A tryptophan on one of the target's helices was the most distinctive residue of this site, a large aromatic side chain on a surface otherwise rich in glutamate and arginine. The target was a co-chaperone DjlA N-terminal domain-containing protein from a Planctomycetaceae bacterium, and the binder was a nanobody. All structures and outcomes described here were predictions from a structural model, plausible but never checked by measurement.

Target sequence: MDKQQTVDYLVNIYAVIAADGEVERSETRVFEVIAREIGAGFFERKKAIEAYKESQATATLTGRWSEKVRNLEDMLFAAYCSGSLAPDEKEIIVTQARVLGIEKEQLTVIKTEAKQRFDALR

Starting nanobody: QVQLQESGGGSVQAGGSLKLSCAASGRTVSSLYIGWFRQAPGQDREFVATITRGGGTIYADSVKGRFTISRDNAKNTGYLQMNSLKPEDTAVYYCAATEKRPYLPPGEIDYWGQGTQVTVSS

Co-folded model of the target and the binder:
Amino acid sequence: MDKQQTVDYLVNIYAVIAADGEVERSETRVFEVIAREIGAGFFERKKAIEAYKESQATATLTGRWSEKVRNLEDMLFAAYCSGSLAPDEKEIIVTQARVLGIEKEQLTVIKTEAKQRFDALR
Amino acid sequence: QVQLQESGGGSVQAGGSLKLSCAASGRTVSSLYIGWFRQAPGQDREFVATITRGGGTIYADSVKGRFTISRDNAKNTGYLQMNSLKPEDTAVYYCAATEKRPYLPPGEIDYWGQGTQVTVSS
């Protein structure tokens, strides 16, 4: 991913963890773990947080289909780390799945993978 | 350590079918994600399909409905059934295996096969 795609990726992660208006230390750690996995530095992380605070909306992610699917799994993972999958977080994630053309069956597989990843942390 | 060997590639007319096999040795694949990637000339490797340890499947949008990934843990083998083949499916197909989530960049995949050529003529 280029720098702008990386920022857009992280905007979507931050949108989930900030959905209720508060970002806890555990959610900040999840954001940073995901950012490191995709090769995002301090600048991309800071820019993503600023962009979300200005727009209060998810970003349109461009790039490979696999990167879009990965983004969706990371959104679900972050939602699990913030507690239960709250209605606001679920709405964000379902909307993103629709934008990506991901059908319910595939979304269920992705959700299961995110849940298993979350359970492995405990 | 896992070693992967693809087979079943070849030439076929558009609309035809091929079944790829990925035989694993050195370790059972039941604890791994199995996936298929492909690389056309002058392009990067792209995700095609994956099957999770629990049997859930995820496909790239370009192959959904035409390709079916499966696994036979008793034979330590993964499969990719490719139906309704199109000229744009022409590529070297690589089997992949990993303990990590399967949408990772190619450089983060644990095990690769050598590749098998699939050629679809119009």

Residues are numbered sequentially along each chain, not by an antibody scheme. In the starting design, the binder's F47, I58 and D61 lay against that tryptophan, target W65. The binder's CDR3 faced target R70 and its acidic neighbours, while CDR1 and CDR2 reached target E113. Every replacement was made in the binder, on the running best, which at first was the starting design.

## Trial 1: T52A, Y59W, Y103N

In CDR2, T52 rested against target E113, and the backbone of Y59 hydrogen-bonded to target Q106. In CDR3, Y103 lay across target V69, R70 and E73, hydrogen-bonding to E73. The sequence containing T52A, Y59W and Y103N was predicted to bind the target more loosely. The model could not place it reliably, so the loss could not be traced to any one replacement.

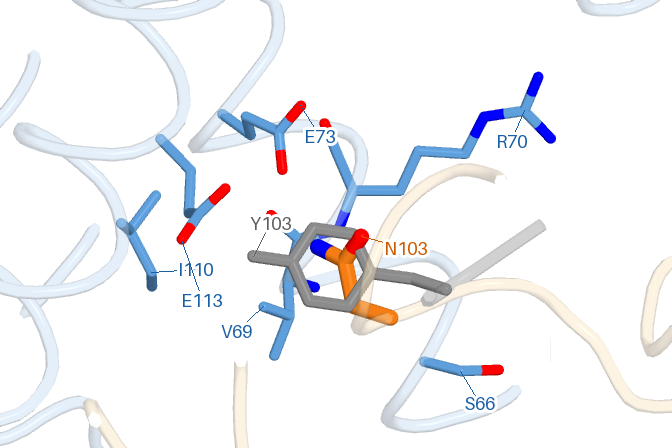
Y103N is shown near target V69, R70 and E73, with the old side chain gray, the new one orange and target residues blue. Only one of the repeated predictions is pictured each time, with dashes for its possible hydrogen bonds; only those that persist from model to model count as bonds in the text.

## Trial 2: R101Q

R101 in CDR3 formed salt bridges with target E37, E73 and D74, although it also sat near the like charges of target R70 and R117. Once R101Q was introduced, the nanobody became a much weaker binder in the model, with no dependable docking position. Glutamine can hydrogen-bond but carries no charge, so attraction to the acidic cluster probably mattered more than repulsion from the nearby arginines.

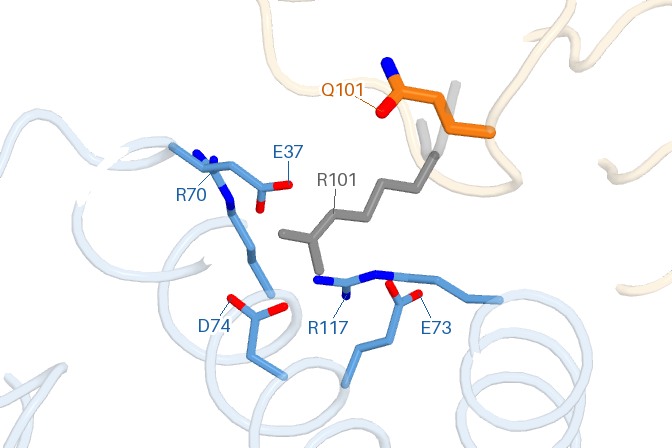
R101Q is laid onto the earlier design's pose, with target E37, E73 and D74.

## Trial 3: Y33D, T52I, L104F

Y33 in CDR1 hydrogen-bonded to target E113 and shared that side chain with T52, while L104 in CDR3 only grazed target R70. For Y33D, T52I and L104F together, the computed verdict was much weaker binding than the running best's. The variant's placement was uncertain. An aspartate facing a glutamate could have been repelled, though the added bulk at 52 or 104 might also have contributed.

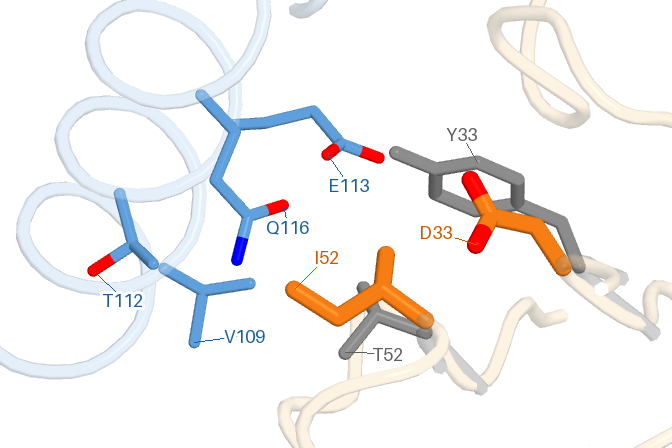
T52I and Y33D are shown with target V109, T112, E113 and Q116.

## Trial 4: G56K, E99W, R101L

G56 in CDR2 brushed target V109, E99 in CDR3 had no lasting target contact, and R101 paired with the target's acidic cluster. For the variant with G56K, E99W and R101L, binding was expected to be far weaker than the running best's. No reliable complex emerged. Leucine cannot form salt bridges, which made R101L the likeliest cause given trial 2, though it was not tested alone.

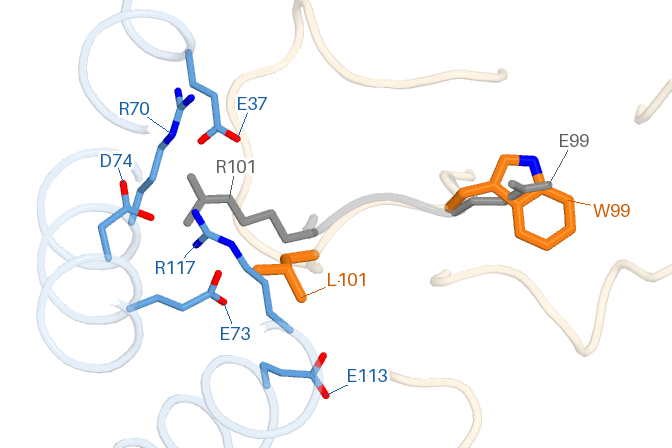
R101L and E99W are laid onto the earlier design's pose, with target E37, E73, D74 and E113.

## Trial 5: Y33W, G56S, L104T

Y33 leaned on and hydrogen-bonded to target E113, whereas G56 and L104 only skimmed target V109 and R70, respectively. Compared with the running best, Y33W, G56S and L104T were together predicted to reduce affinity. The binding geometry was unresolved. Tryptophan kept an aromatic ring but lacked tyrosine's hydroxyl, so it may have suited E113 less well; the other replacements could not be excluded.

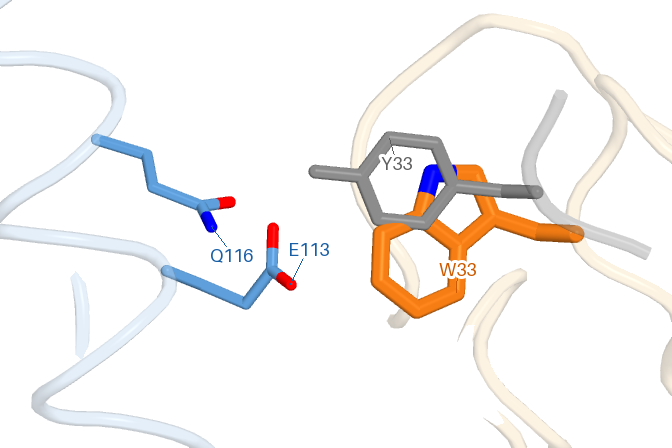
Y33W is shown beside target E113 and Q116.

## Trial 6: T52W, R101L, P105M

T52 sat against target E113, R101 bridged the target's acidic residues, and P105 in CDR3 made glancing contact with target R70. T52W, R101L and P105M yielded a binder predicted to grip the target far less firmly than the running best. Its position could not be settled. Losing the charge at 101 was again a plausible cause, and tryptophan at 52 may have added crowding.

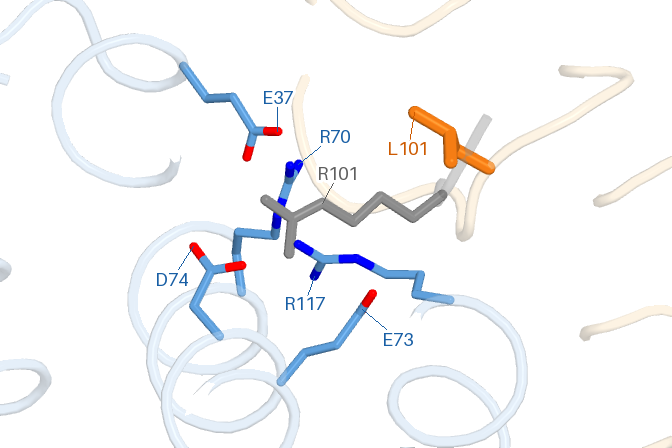
R101L is shown among target E37, R70, E73, D74 and R117.

## Trial 7: I58N

I58 in CDR2 nestled against target W65 and V109. The sequence containing I58N was predicted to bind much more loosely, and the model found no convincing placement for it. Asparagine is similar in size but polar, and these hydrophobic side chains probably offered little in return for stripping water from its amide.

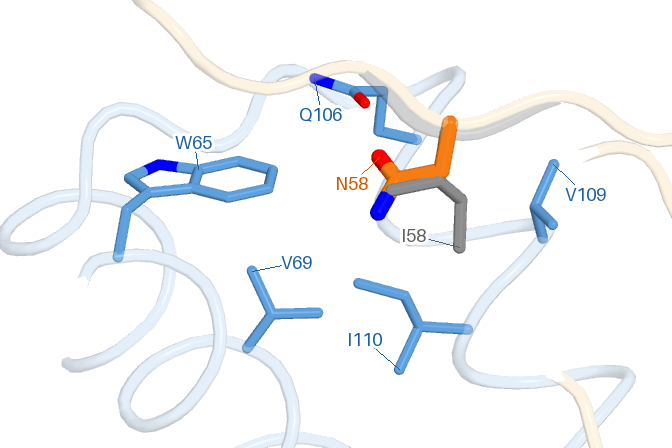
I58N is laid onto the earlier design's pose, with target W65, V109 and I110.

## Trial 8: T52A, Y59H, K100S

T52 contacted target E113, Y59 held target Q106 through its backbone, and K100 in CDR3 had no persistent partner on the target. Once T52A, Y59H and K100S were introduced, the nanobody became a tighter binder in the model and took over as the running best.

A52 only brushed E113, H59 kept the backbone hydrogen bond, and S100 stayed clear of the target. Binder I58 gained contact with target I110, and binder R101 gained a hydrogen bond to the backbone of target R70. Binder K64 traded its salt bridge with target E103 for a hydrogen bond to target Q106. The smaller side chains may have let the loops settle closer, but no single replacement could be credited.

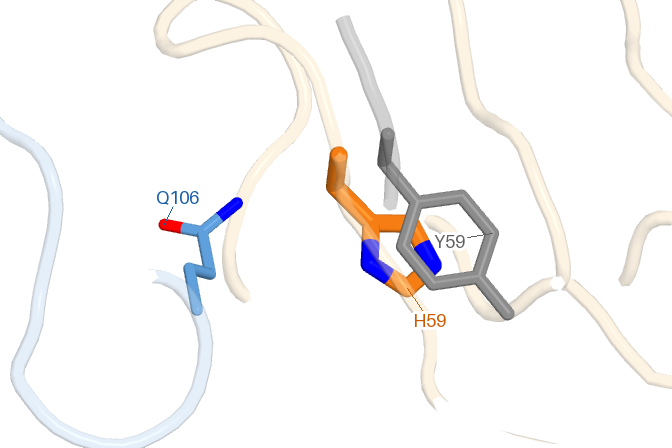
Y59H is shown beside target Q106.

## Trial 9: T57V, I58L, L104W

T57 in CDR2 lightly touched target Q106 and V109, I58 pressed against target V109 and I110, and L104 grazed target S66. With T57V, I58L and L104W, predicted binding was greatly weakened relative to the running best. No trustworthy arrangement was found. Leucine preserved hydrophobicity but branched differently, and tryptophan demanded much more room, so a poor fit at either position was possible.

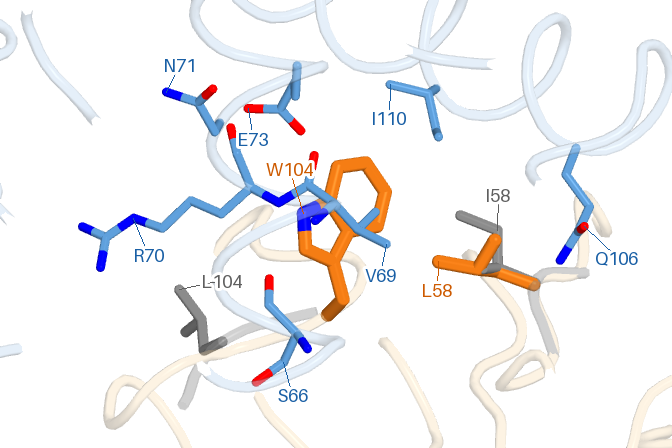
I58L and L104W are laid onto the earlier design's pose, with target S66, V69, R70 and I110.

## Trial 10: Y103F

Y103 covered target V69, R70 and E73 and hydrogen-bonded to E73. For the Y103F variant, binding was expected to be far weaker than the running best's, and its docking was uncertain. Only the hydroxyl had been removed. A bulky ring beside charged side chains may have been costly when it had no polar group to compensate.

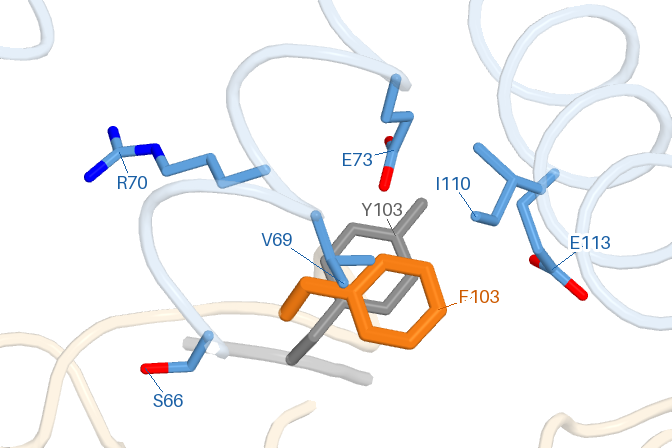
Y103F is shown with target V69, R70 and E73.

## Trial 11: H59S, R101K, P102N

The backbone of H59 bonded to target Q106, and P102 in CDR3 rested on target E113. R101 held the target's acidic cluster while lying along target R70 and bonding to its backbone. Compared with the running best, H59S, R101K and P102N were together predicted to reduce affinity.

The binder adopted a different pose, in which S59 brushed target E105, K101 skimmed target S66 and R70, and N102 met target S66. Lysine kept the charge but not the salt bridges. Arginine's broad guanidinium group may have been better at engaging several carboxylates, although any of the replacements could have caused the shift.

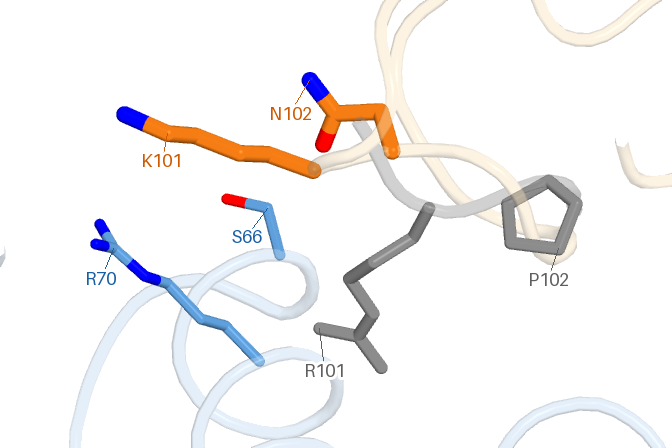
R101K and P102N are shown with target S66 and R70, the old binder laid onto the new pose.

## Trial 12: A52T, H59Y, P105Y

A52 had slight contact with target E113, H59 bonded to target Q106, and P105 lay against target E67. A52T and H59Y, which restored the starting residues, combined with P105Y to yield a binder predicted to grip far less firmly than the running best. It could not be positioned with confidence. The reversions may have undone the gain of trial 8, or tyrosine may have fitted poorly at 105.

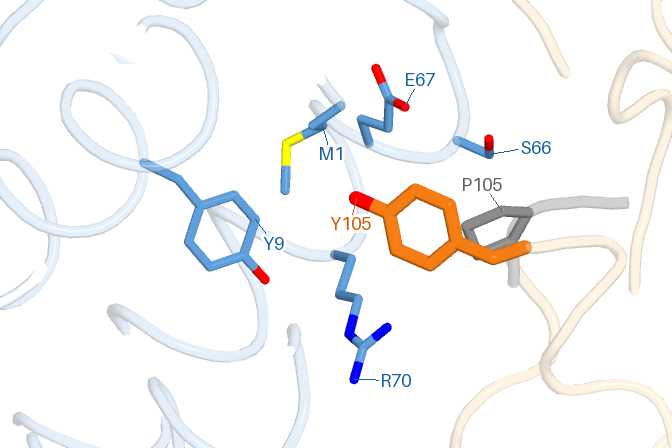
P105Y is shown with target S66, E67 and R70.

## Trial 13: Y103A

Y103 still spanned target V69, R70 and E73, with its hydrogen bond to E73. The sequence containing Y103A was predicted to bind the target more tightly and became the running best.

A103 made no lasting contact itself, but binder P102 and L104 gained backbone hydrogen bonds to target R70 and S66, respectively. Binder K64 recovered its salt bridge with target E103 while losing hydrogen bonds to target G101 and Q106, and R101 lost its bond to the R70 backbone. Removing the ring probably let CDR3 settle against the helix. Read alongside Y103F, this suggested that the hydroxyl had only partly offset the cost of the ring.

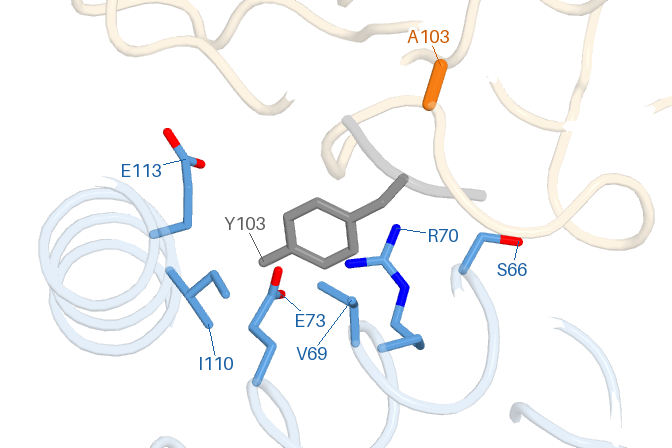
Y103A is shown with target S66, V69, R70 and E73.

## Trial 14: G54R, P102L, A103F

G54 in CDR2 and A103 had no stable target contacts, while P102 touched target E113 and bonded through its backbone to target R70. Once G54R, P102L and A103F were introduced, the nanobody became a much weaker binder in the model.

R54 grazed target Q116, L102 kept only the E113 contact, and F103 lay against target W65, S66, V69 and R70. Binder H59 lost its bond to target Q106, and binder L104 lost its hold on target S66 and V69. The ring probably displaced the neighbouring loop residues, though its effect was not isolated.

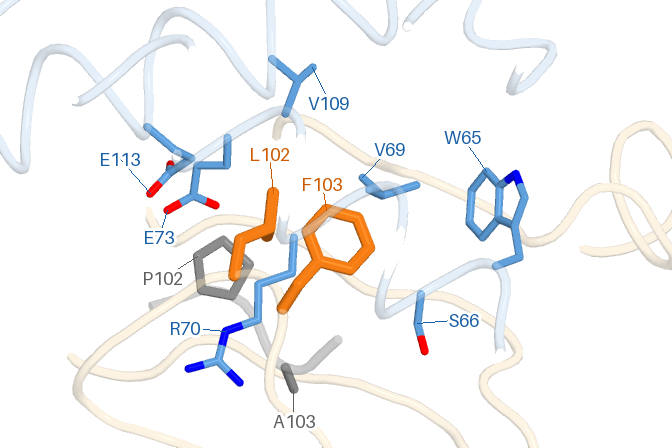
P102L and A103F are shown with target W65, S66, V69, R70 and E113.

## Trial 15: G54R, T98S, A103F

None of G54, A103 or the CDR3 residue T98 touched the target consistently. For G54R, T98S and A103F together, the computed call was much weaker binding than the running best's, with no reliable placement. G54R and A103F were shared with trial 14. Trial 10 pointed toward the phenylalanine, but replacing a loop glycine could also have strained CDR2.

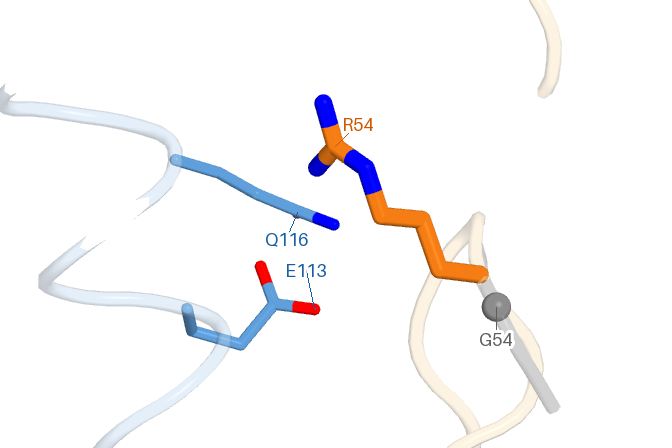
G54R is laid onto the earlier design's pose, with target E113 and Q116.

## Trial 16: T57S, L104F, E108S

T57 skimmed target Q106 and V109. L104 now fitted against target S66, V69 and R70, with its backbone bonded to S66, and E108 in CDR3 formed a salt bridge with R70. For the variant with T57S, L104F and E108S, binding was expected to be far weaker than the running best's. The complex was poorly defined. Serine could not replace the salt bridge, and phenylalanine may have overfilled leucine's space.

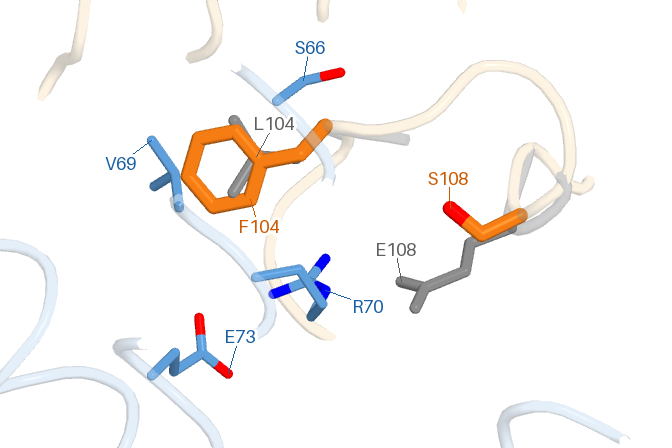
L104F and E108S are laid onto the earlier design's pose, with target S66, V69, R70 and E73.

## Trial 17: T98S, P102L, P105L

T98 stood apart from the target, P102 touched target E113 and bonded to target R70, and P105 rested on target E67 and R70. Compared with the running best, T98S, P102L and P105L were together predicted to enhance affinity, and all were carried forward.

S98 remained out of contact, L102 preserved proline's interactions, and L105 extended its contact to target S66, while binder P106 lost touch with target R64. Leucine may have covered the helix better, or losing the prolines may have relaxed the loop; the contributions were not separated. Still, P102L and T98S were evidently tolerated here, which pointed further toward G54R or A103F in trials 14 and 15.

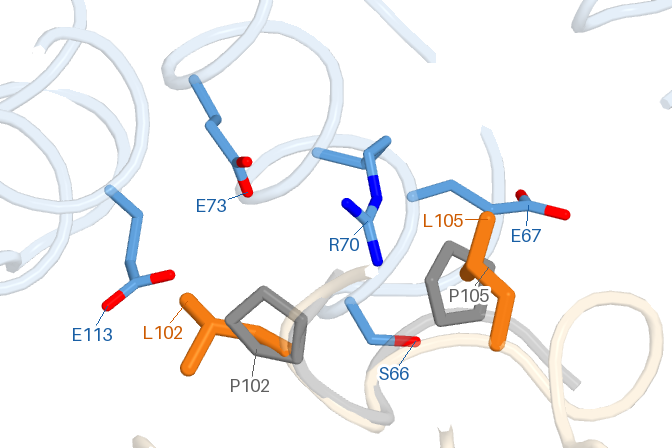
P105L and P102L are shown with target S66, E67, R70 and E113.

## The resulting design

The best design overall came from trial 17 and carried T52A, Y59H, T98S, K100S, P102L, Y103A and P105L. It was predicted to bind far better than the starting nanobody, with a confidently modelled interface.

Final nanobody: QVQLQESGGGSVQAGGSLKLSCAASGRTVSSLYIGWFRQAPGQDREFVATIARGGGTIHADSVKGRFTISRDNAKNTGYLQMNSLKPEDTAVYYCAASESRLALLPGEIDYWGQGTQVTVSS

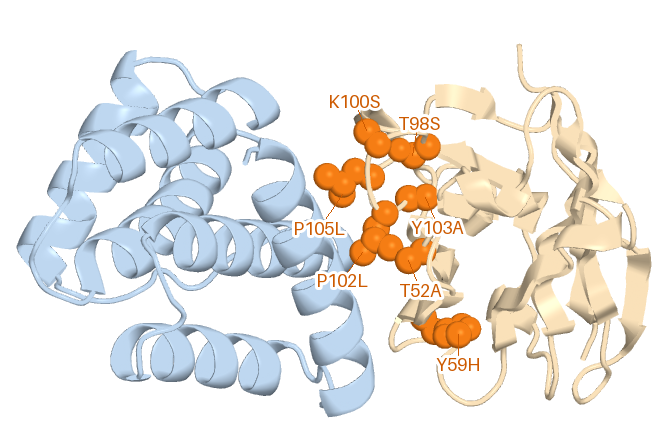
The final complex is shown with the target pale blue, the binder pale orange and side chains that differ from the start as orange spheres.

## What the target wanted

The predictions favored arginine at binder position 101, facing target E37, E73 and D74, and isoleucine at 58, against target W65, V109 and I110. Single replacements supported both, and binder F47 and A60 completed the hydrophobic cover of W65. They also favored alanine at 103, which apparently let the backbone at 102 and 104 bond to target R70 and S66.

With less direct support, the model favored leucines at 102, 104 and 105 and small residues at 52 and 100. It also favored keeping binder Y33 on target E113, the backbone of H59 on target Q106, K64 opposite target E103, and E108 opposite target R70.

The clearest things to avoid were a neutral residue at 101, a polar one at 58 and phenylalanine at 103. Lysine at 101, an acid at 33, arginine at 54 and aromatic rings at 52, 104 or 105 also accompanied predicted losses, though only in combination with other replacements.